# Side-chain replacements in an antibody Fv against a BrnT family toxin

The target was a BrnT family toxin, or possibly one domain of it. The modelled site lay across several strands and neighbouring loops and helices, mixing hydrophobic side chains with acidic ones.

Target sequence: MKSFKIQYDKSKNAANKLKHKGISLAEAEPVFHDECALTLEDNDHDEQRWITLGLDAKGRVLAVAYSYREANVVRIISARLATPSERRAYFQEA

Starting Fv: VH: QVQLVQSGAEVKKPGASVKVSCKASGYTFTDYTMNWVRQAPGQGLEWMGEIRADDGKTYYDEKFQGRVTMTRDTSISTAYMELSRLRSDDTAVYYCARSTLTSTGIFEYWGQGTTVTVSS VL: DIQMTQSPSFLSASVGDRVTITCRASQSLFYNLAWYQQKPEKAPKRLIYKASSLQSGVPSRFSGSGSGTEFTLTISSLQPEDFATYYCQQGLMRPYTFGQGTKLEIK

The predicted pose of the binder on its target:
């Protein structure tokens, strides 16, 4: 099995644009193909979640929150621009 | 130069506790997470848990929950792992290993290891 | 928990050979995989991180590839000092888990 599947709710896509400076969940998909991405397990929720810092197609560093639906299927929860400190971490680790 | 120096070998009886230290140098201790990994004789590597050096927050593998305590002393850049109610199958080499706060779970630097032998 | 399965568990090869060790994860890691080399009575040494990034100071004959659930470590021209046990390890989900190891012996 050489690939994974990325999902998001289309209604949540519109909500993310309103909440996060016009960034859609669809725009977050390229982050999962960034070999330099940084991934953190987020244990502060009832549901297990992850945050990945990575580049989108426009060269922006995004912070993408997601959960696993199945072993090879992730659902994007939210996407936002990385904070300045997150950008610094991404470029120092890259 | 990053260095992780662990305390010396220990021989313990079943039911006892052991506390292993890991003194860090060559980097800002509070910027990283310290992990503990063990290896039984002839066996593979087993992650036990982690402690964030900045705030002391820990996460333990369920297998060790209730028996392991990880602490650190930032004034001397030292992490500790204590394992209680020792059993013979706790005989292993115990390693400390550093990971970053932002990319946890992958370990660039390792201590030299501490052999703990549990026998009656 | 994420299970990590390596193959082969044991490998015998000659100096100069190209060797490949594979690692399979029970769920997608994306690129969150590392490879370690361990020599007898020594701590593991990280060779590869983020699936394919070569650790500084590691010879270029070592390479990693793959993403998701299937990963490989390749040694392009085996040297006598490469006799060791090799482990893959996922860094995605606590508890962080290792493959069972591949013991590489030089003929």
């Amino acid at each position: 099995m050489k690939s994974f599947k990325i999902q998001y709710d289309k209604s949540k896509n519109a909500a993310n644009k309103l909440k996060h400076k016009g960034i859609s969940l669809a725009e977050a998909e390229p982050v999962f193909h960034d070999e330099c991405a940084l991934t953190l397990e987020d244990n502060d929720h009832d549901e297990q979640r992850w945050i990945t810092l990575g580049l989108d197609a426009k060269g922006r560093v995004l912070a993408v929150a997601y959960s696993y639906r199945e072993a090879n299927v992730v659902r994007i929860i939210s996407a936002r621009l990385a904070t300045p400190s997150e950008r610094r971490a991404y470029f120092q680790e890259a | 130069q990053v260095q992780l120096v662990q305390s010396g070998a220990e021989v313990k009886k079943p039911g006892a506790s052991v506390k292993v230290s890991c003194k860090a140098s060559g980097y800002t201790f509070t910027d990283y997470t310290m992990n503990w990994v063990r290896q039984a004789p002839g066996q593979g590597l087993e992650w036990m848990g982690e402690i964030r050096a900045d705030d002391g927050k820990t996460y333990y593998d369920e297998k060790f929950q209730g028996r392991v305590t990880m602490t650190r002393d930032t004034s001397i850049s030292t992490a500790y792992m204590e394992l209680s109610r020792l059993r013979s199958d706790d005989t292993a080499v115990y390693y400390c290993a550093r990971s970053t706060l932002t990319s946890t779970g992958i370990f660039e630097y390792w201590g030299q290891g501490t052999t703990v032998t549990v026998s009656s | 928990d994420i299970q990590m399965t390596q193959s082969p568990s044991f490998l015998s090869a000659s100096v100069g050979d190209r060797v490949t060790i594979t690692c399979r994860a029970s769920q997608s890691l994306f690129y969150n995989l590392a490879w370690y080399q361990q020599k007898p009575e020594k701590a593991p040494k990280r060779l590869i991180y983020k699936a394919s990034s070569l650790q500084s100071g590691v010879p270029s004959r070592f390479s990693g590839s793959g993403s998701g659930t299937e990963f490989t470590l390749t040694i392009s021209s085996l040297q006598p000092e490469d006799f060791a046990t090799y482990y893959c390890q996922q860094g995605l989900m606590r508890p962080y888990t290792f493959g069972q190891g591949t013991k590489l012996e030089i003929k």

Every structure and change in binding described here was computed, and none was measured. H: and L: mark the antibody's heavy and light chains, and target residues have no prefix. Numbering is sequential along each chain.

In the starting model, the first and third light-chain CDRs met target aromatics, including Phe4, Phe32, Trp50 and Tyr68. CDR-H3 reached Leu40, Ala89 and Glu93, while salt bridges joined H:Lys57 to Asp44 and L:Arg94 to Glu41. Each mutant was built on, and compared with, the best design so far, called the working design.

## L: leucine 29 to phenylalanine

In predicted binding, leucine 29 to phenylalanine was a step backward from the starting design. L:Leu29, in CDR-L1, had only grazed Tyr68. The mutant could not be placed reliably on the target, so contacts did not explain the loss.

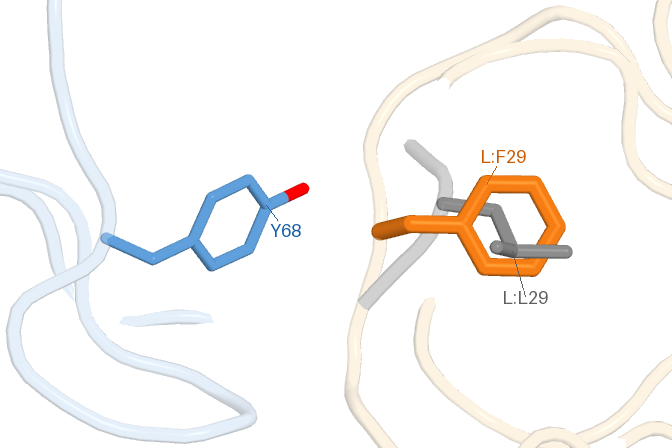
L: leucine 29 (gray) to phenylalanine (orange), overlaid on the earlier design's pose, with target Tyr68 in blue. Throughout, dashed lines are the polar contacts of just the one model drawn; the discussion ignores those that don't recur across predictions.

## H: tyrosine 59 to aspartate

The Fv bearing tyrosine 59 to aspartate was predicted to engage the target more tightly than the working design. In CDR-H2, H:Tyr59 had hardly touched Asn43, whereas aspartate hydrogen-bonded to it. A short carboxylate probably suited that amide better. Although H:Thr102 lost its contact with Ala89, the replacement was kept.

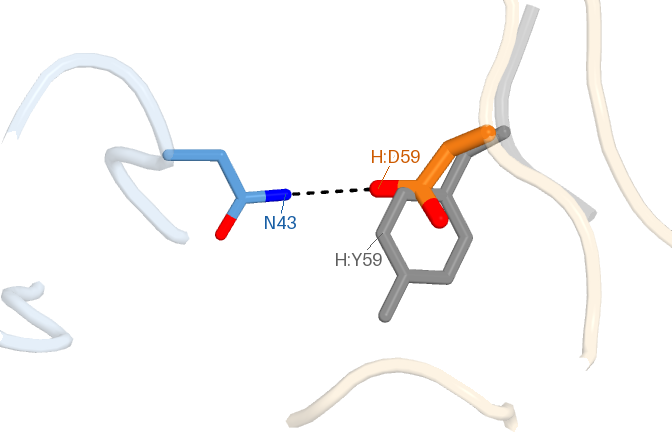
H: tyrosine 59 to aspartate, with target Asn43.

## L: tyrosine 31 to proline

With tyrosine 31 to proline, the modelled Fv stuck to the target far worse than the working design. L:Tyr31 had rested against His33, Asp34 and Glu35. No trustworthy pose emerged, but proline, with its restricted backbone and missing amide hydrogen, may have distorted CDR-L1.

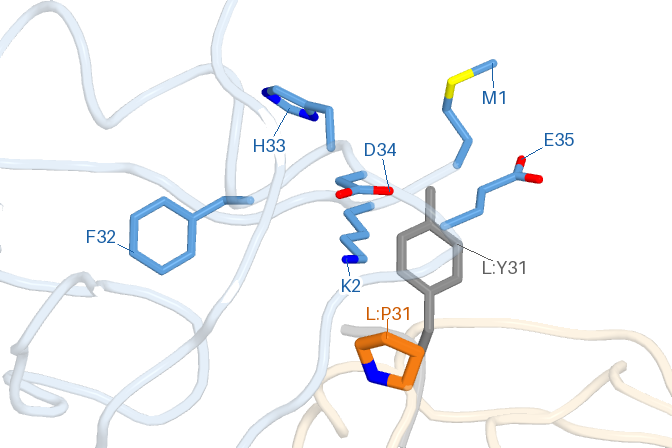
L: tyrosine 31 to proline, with target Phe32, His33, Asp34 and Glu35.

## L: methionine 93 to serine

Following methionine 93 to serine, the complex was computed to be more stable. L:Met93, in CDR-L3, had lain against Gln48 and Trp50. Serine kept the Trp50 contact and hydrogen-bonded to Glu41 and Gln48, suggesting that a small hydroxyl matched this polar spot. H:Thr104 also gained contact with Leu38. The serine was carried forward.

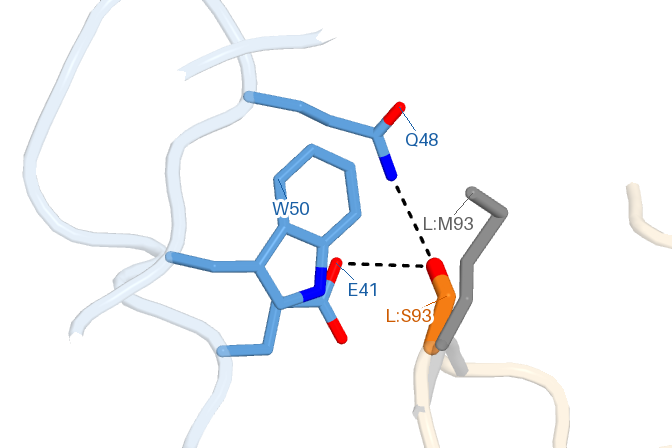
L: methionine 93 to serine, with target Glu41, Gln48 and Trp50.

## L: serine 93 to arginine

Serine 93 to arginine was, by prediction, a large setback. Arginine retained contact with Trp50 and a hydrogen bond to Gln48 but, despite its positive charge, lost the bond to Glu41. It was probably too long to present a donor where serine had. A new bond from L:Tyr49 to the Ala94 backbone did not compensate.

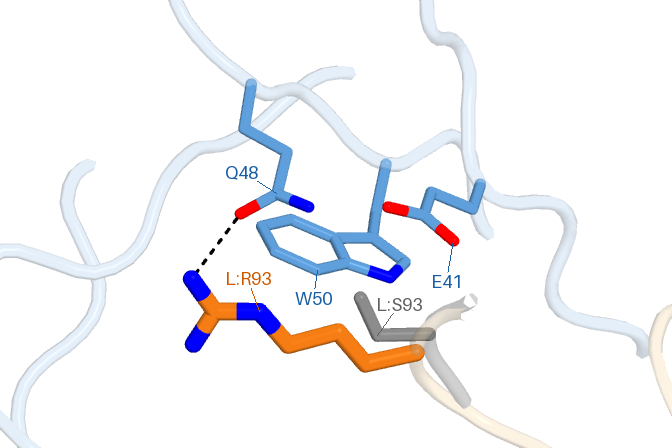
L: serine 93 to arginine, with target Glu41, Gln48 and Trp50.

## L: serine 93 to asparagine

Serine 93 to asparagine was expected to come out far behind the working design if tested. Its placement was too uncertain to show what became of serine's bonds to Glu41 and Gln48. Polarity alone was apparently insufficient here.

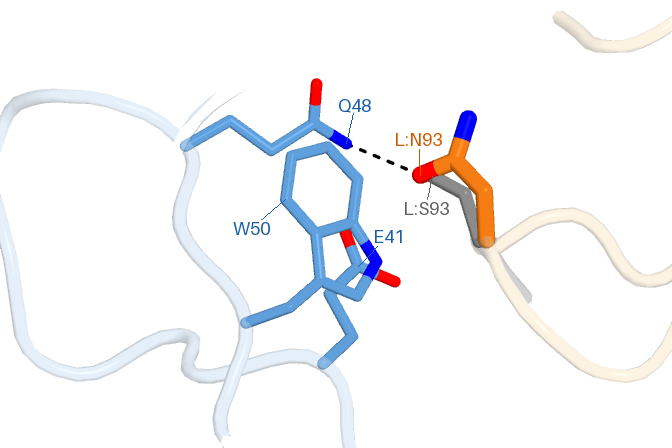
L: serine 93 to asparagine, with target Glu41, Gln48 and Trp50.

## L: leucine 92 to histidine

For computed binding, leucine 92 to histidine was a step down. L:Leu92 had packed against Trp50 and Tyr68, with its backbone hydrogen-bonded to Trp50. Histidine touched Thr39 and Trp50 and bonded to Tyr68, but the backbone bond disappeared. Despite new hydrogen bonds elsewhere, leucine seemed the better fit against these aromatics.

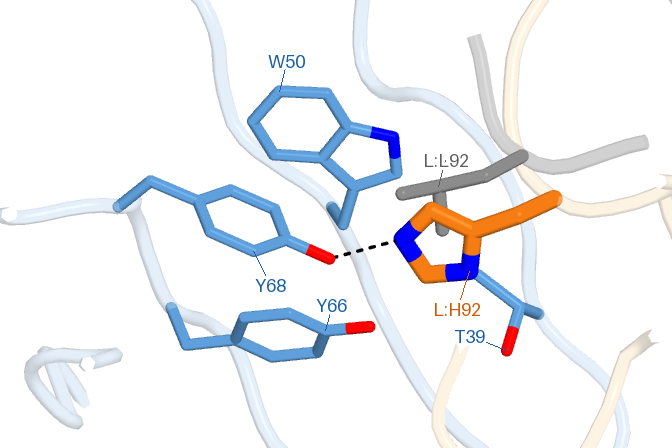
L: leucine 92 to histidine, with target Thr39, Trp50, Tyr66 and Tyr68.

## L: lysine 50 to glycine

The mutant carrying lysine 50 to glycine was predicted to hold the target less tightly. L:Lys50, in CDR-L2, had brushed Glu35, Cys36, Ala37 and Glu93; glycine only skimmed Glu35, and H:Thr104 lost Leu38. Even without close contacts, lysine's charge may have helped beside this acidic surface.

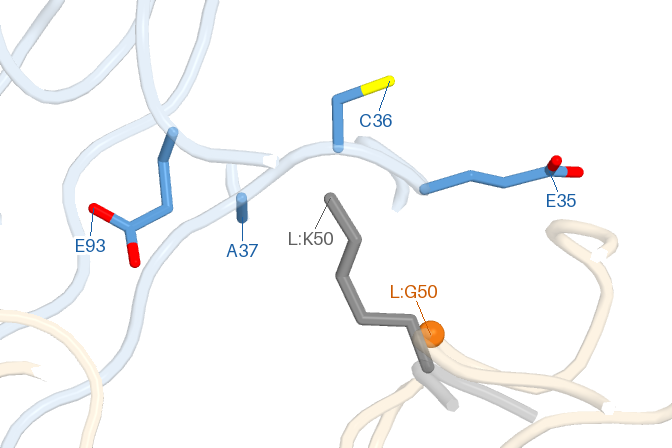
L: lysine 50 to glycine, with target Glu35, Cys36, Ala37 and Glu93.

## L: phenylalanine 30 to isoleucine

With phenylalanine 30 to isoleucine, the Fv was expected to stick about as well as the working design. Isoleucine kept Phe4 and Phe32 but gave up Tyr66 and Val74. New contacts elsewhere, including a backbone bond between H:Thr104 and Thr39, may have offset the smaller hydrophobic footprint. Phenylalanine stayed.

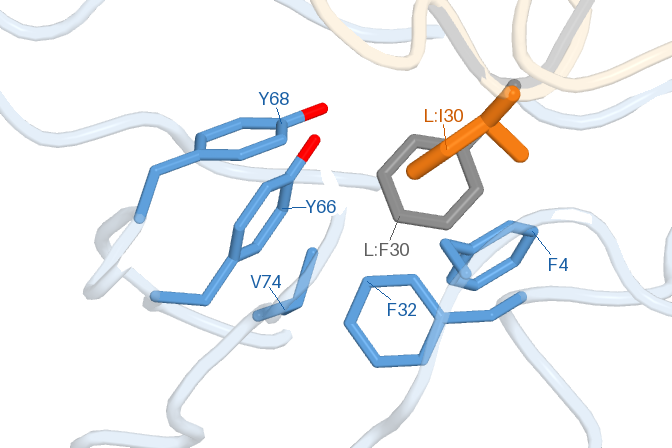
L: phenylalanine 30 to isoleucine, with target Phe4, Phe32, Tyr66 and Val74.

## L: asparagine 32 to tyrosine

After asparagine 32 to tyrosine, the predicted complex was far less stable. L:Asn32 had made only glancing contact with Thr39. There may have been no room for a ring, though the mutant gave no dependable pose to confirm this.

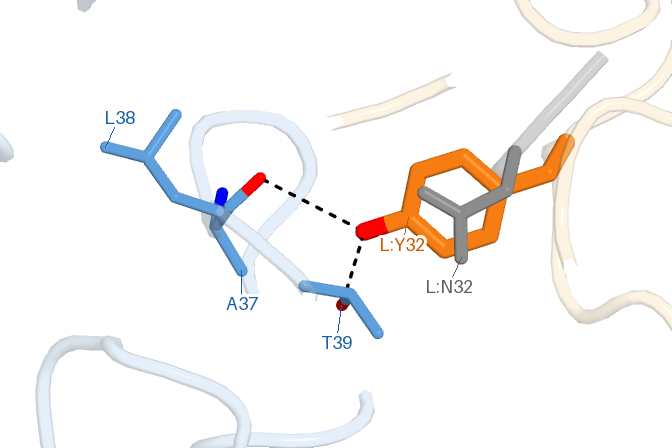
L: asparagine 32 to tyrosine, with target Ala37, Leu38 and Thr39.

## L: phenylalanine 30 to tyrosine

Phenylalanine 30 to tyrosine was likely a major setback for modelled binding. L:Phe30 had sat among Phe4, Phe32, Tyr66 and Val74. The mutant's position remained uncertain, but since isoleucine had been tolerated, the cost of burying a hydroxyl in this hydrophobic cluster was a plausible cause.

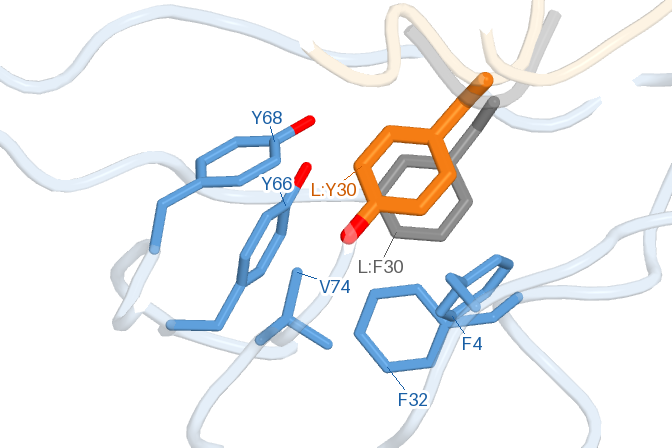
L: phenylalanine 30 to tyrosine, with target Phe4, Phe32, Tyr66 and Val74.

## H: threonine 102 to tryptophan

If tested, threonine 102 to tryptophan was expected to finish far ahead of the working design. H:Thr102, in CDR-H3, had packed only against Leu38. The indole spread across Leu38, Thr39, Leu40, Ile51 and Leu53, probably burying a hydrophobic strand surface that threonine was too small to cover. H:Thr104 lost Leu38, while L:Arg94 gained a bond to the Glu41 backbone. Tryptophan joined the working design.

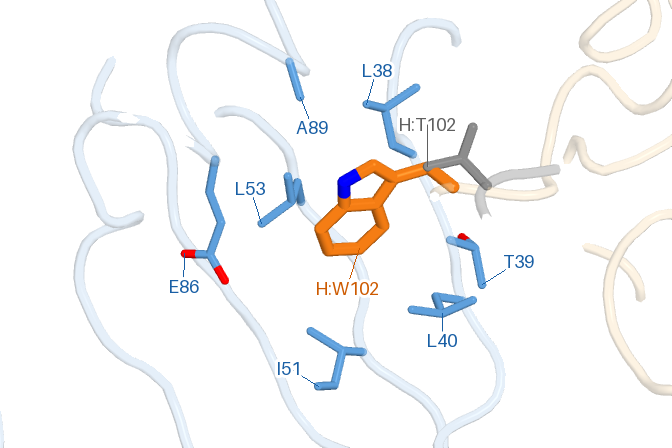
H: threonine 102 to tryptophan, with target Leu38, Thr39, Leu40, Ile51 and Leu53.

## L: tyrosine 31 to asparagine

In predicted binding, tyrosine 31 to asparagine was an improvement over the working design. Ring packing against His33, Asp34 and Glu35 gave way to hydrogen bonds with the backbone of Glu35 and Ala37. A compact amide apparently suited this loop's exposed main chain. H:Thr104 regained Leu38, and L:Lys50 settled against Cys36. The asparagine was kept.

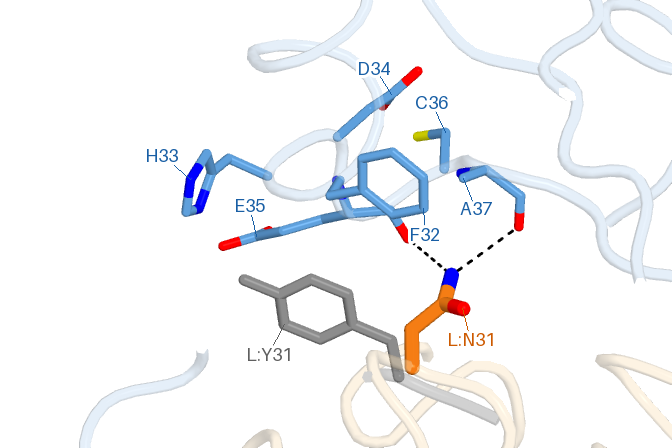
L: tyrosine 31 to asparagine, with the target stretch from Phe32 to Ala37.

## L: leucine 92 to phenylalanine

The Fv bearing leucine 92 to phenylalanine was computed to engage the target less tightly. Phenylalanine preserved leucine's packing against Trp50 and Tyr68 and its backbone bond, and added Thr39. The contacts therefore did not explain the decline, although histidine's ring had also fared worse here.

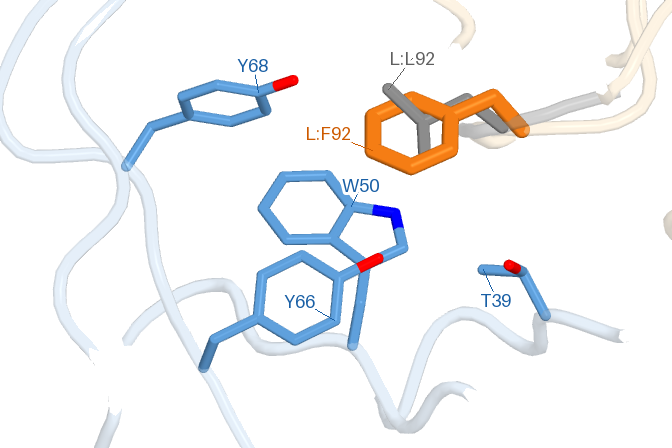
L: leucine 92 to phenylalanine, with target Thr39, Trp50, Tyr66 and Tyr68.

## H: threonine 104 to serine

With threonine 104 to serine, the modelled Fv stuck about as well as the working design. Serine lost the packing against Leu38 but kept the hydrogen bond to the Thr39 backbone, and the light chain gained contacts. The methyl group seemed dispensable, but threonine remained.

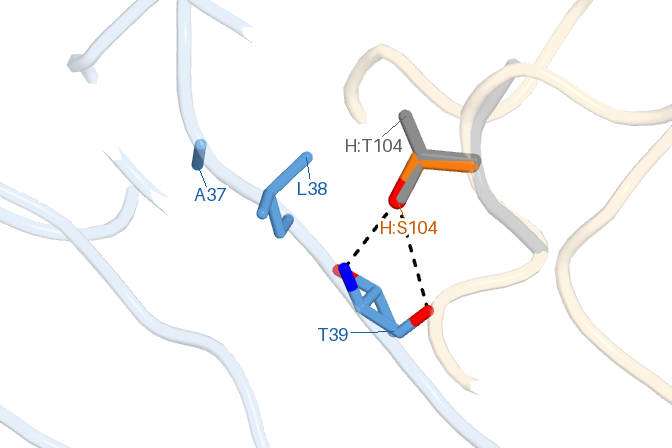
H: threonine 104 to serine, with target Ala37, Leu38 and Thr39.

## H: threonine 104 to tyrosine

Following threonine 104 to tyrosine, the computed complex was less stable. Tyrosine still touched Leu38 and bonded to Glu93, but both this position and H:Ser103 lost their bonds to the Thr39 backbone, and H:Thr100 lost its bond to Glu93. The ring probably nudged CDR-H3 away from the strand.

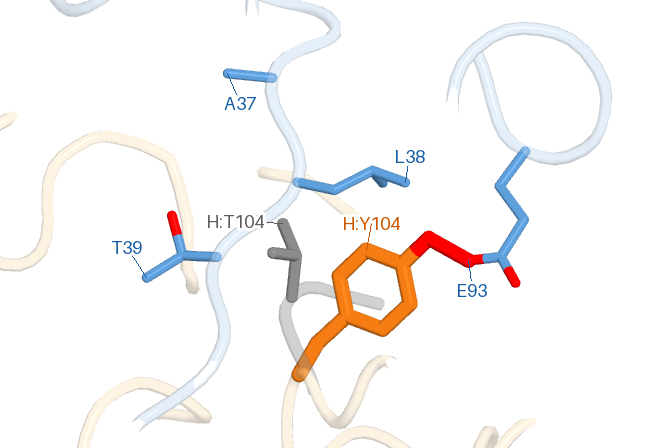
H: threonine 104 to tyrosine, with target Leu38, Thr39 and Glu93.

## L: lysine 50 to aspartate

Lysine 50 to aspartate was predicted to be a severe setback. L:Lys50 had by now packed against Cys36 and bonded to the Glu93 backbone; aspartate scarcely reached Glu35. Bonds from H:Asp59 to Asn43 and H:Thr104 to Thr39 also vanished. Repulsion from the nearby glutamates would fit the milder loss seen with uncharged glycine.

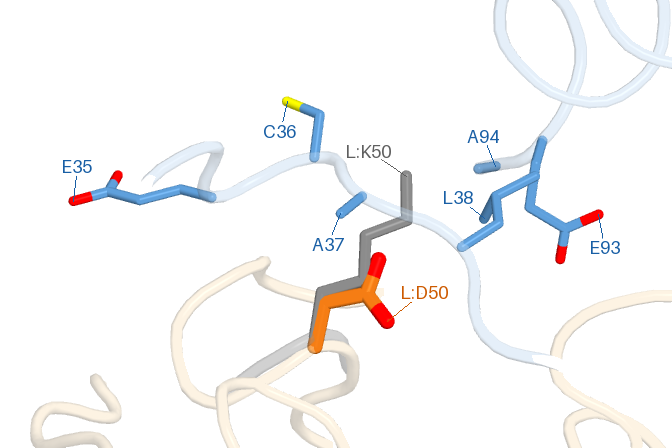
L: lysine 50 to aspartate, with target Glu35, Cys36 and Glu93.

## H: tryptophan 102 to methionine

Tryptophan 102 to methionine was expected to fall far behind the working design in a test. Methionine lay against Glu86 and Ala89 instead of the hydrophobic strand surface, and H:Thr100, H:Thr104 and L:Arg94 lost hydrogen bonds. A flexible hydrophobic chain apparently could not stand in for the broad, rigid indole.

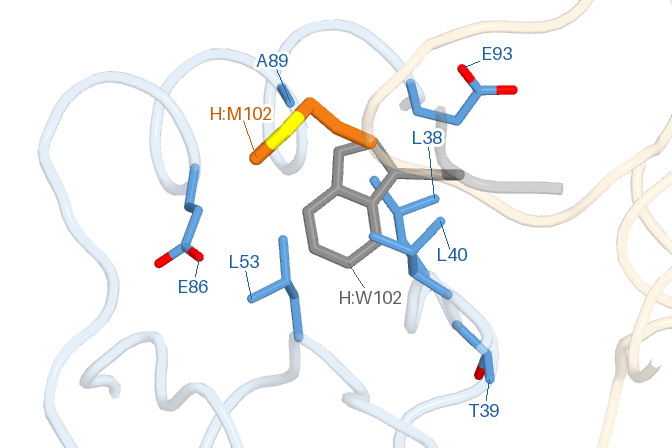
H: tryptophan 102 to methionine, with target Leu38, Leu40, Leu53, Glu86 and Ala89.

## The final design

The best design combined H: tyrosine 59 to aspartate, H: threonine 102 to tryptophan, L: tyrosine 31 to asparagine and L: methionine 93 to serine. It was predicted to bind far better than the start, with a confidently modelled interface.

Final Fv: VH: QVQLVQSGAEVKKPGASVKVSCKASGYTFTDYTMNWVRQAPGQGLEWMGEIRADDGKTDYDEKFQGRVTMTRDTSISTAYMELSRLRSDDTAVYYCARSTLWSTGIFEYWGQGTTVTVSS VL: DIQMTQSPSFLSASVGDRVTITCRASQSLFNNLAWYQQKPEKAPKRLIYKASSLQSGVPSRFSGSGSGTEFTLTISSLQPEDFATYYCQQGLSRPYTFGQGTKLEIK

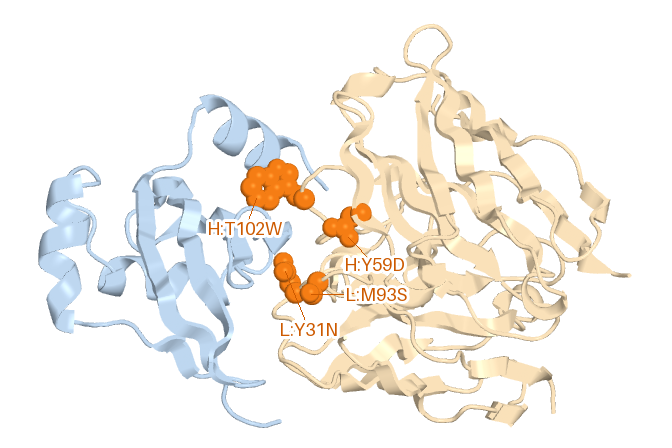
The final complex, with the target pale blue, the Fv pale orange and the replaced side chains as orange spheres.

## What this target wanted from a binder

The predictions favored hydrophobic anchors: tryptophan at H:102 over Leu38, Leu40, Ile51 and Leu53, phenylalanine or isoleucine at L:30 against Phe4 and Phe32, and leucine at L:92 against Trp50 and Tyr68.

Around these, they favored short hydrogen-bonding side chains: serine at L:93 for Glu41 and Gln48, aspartate at H:59 for Asn43, and asparagine at L:31 and threonine or serine at H:104 for the target's backbone. Lysine was preferred at L:50, near the glutamates. The salt bridges from H:Lys57 and L:Arg94 remained in the final model, but their value was never probed.

The predictions argued against rings at L:32, L:92 and H:104, tyrosine at L:30, proline at L:31, larger side chains at L:93, methionine or threonine at H:102, and removing or reversing the charge at L:50.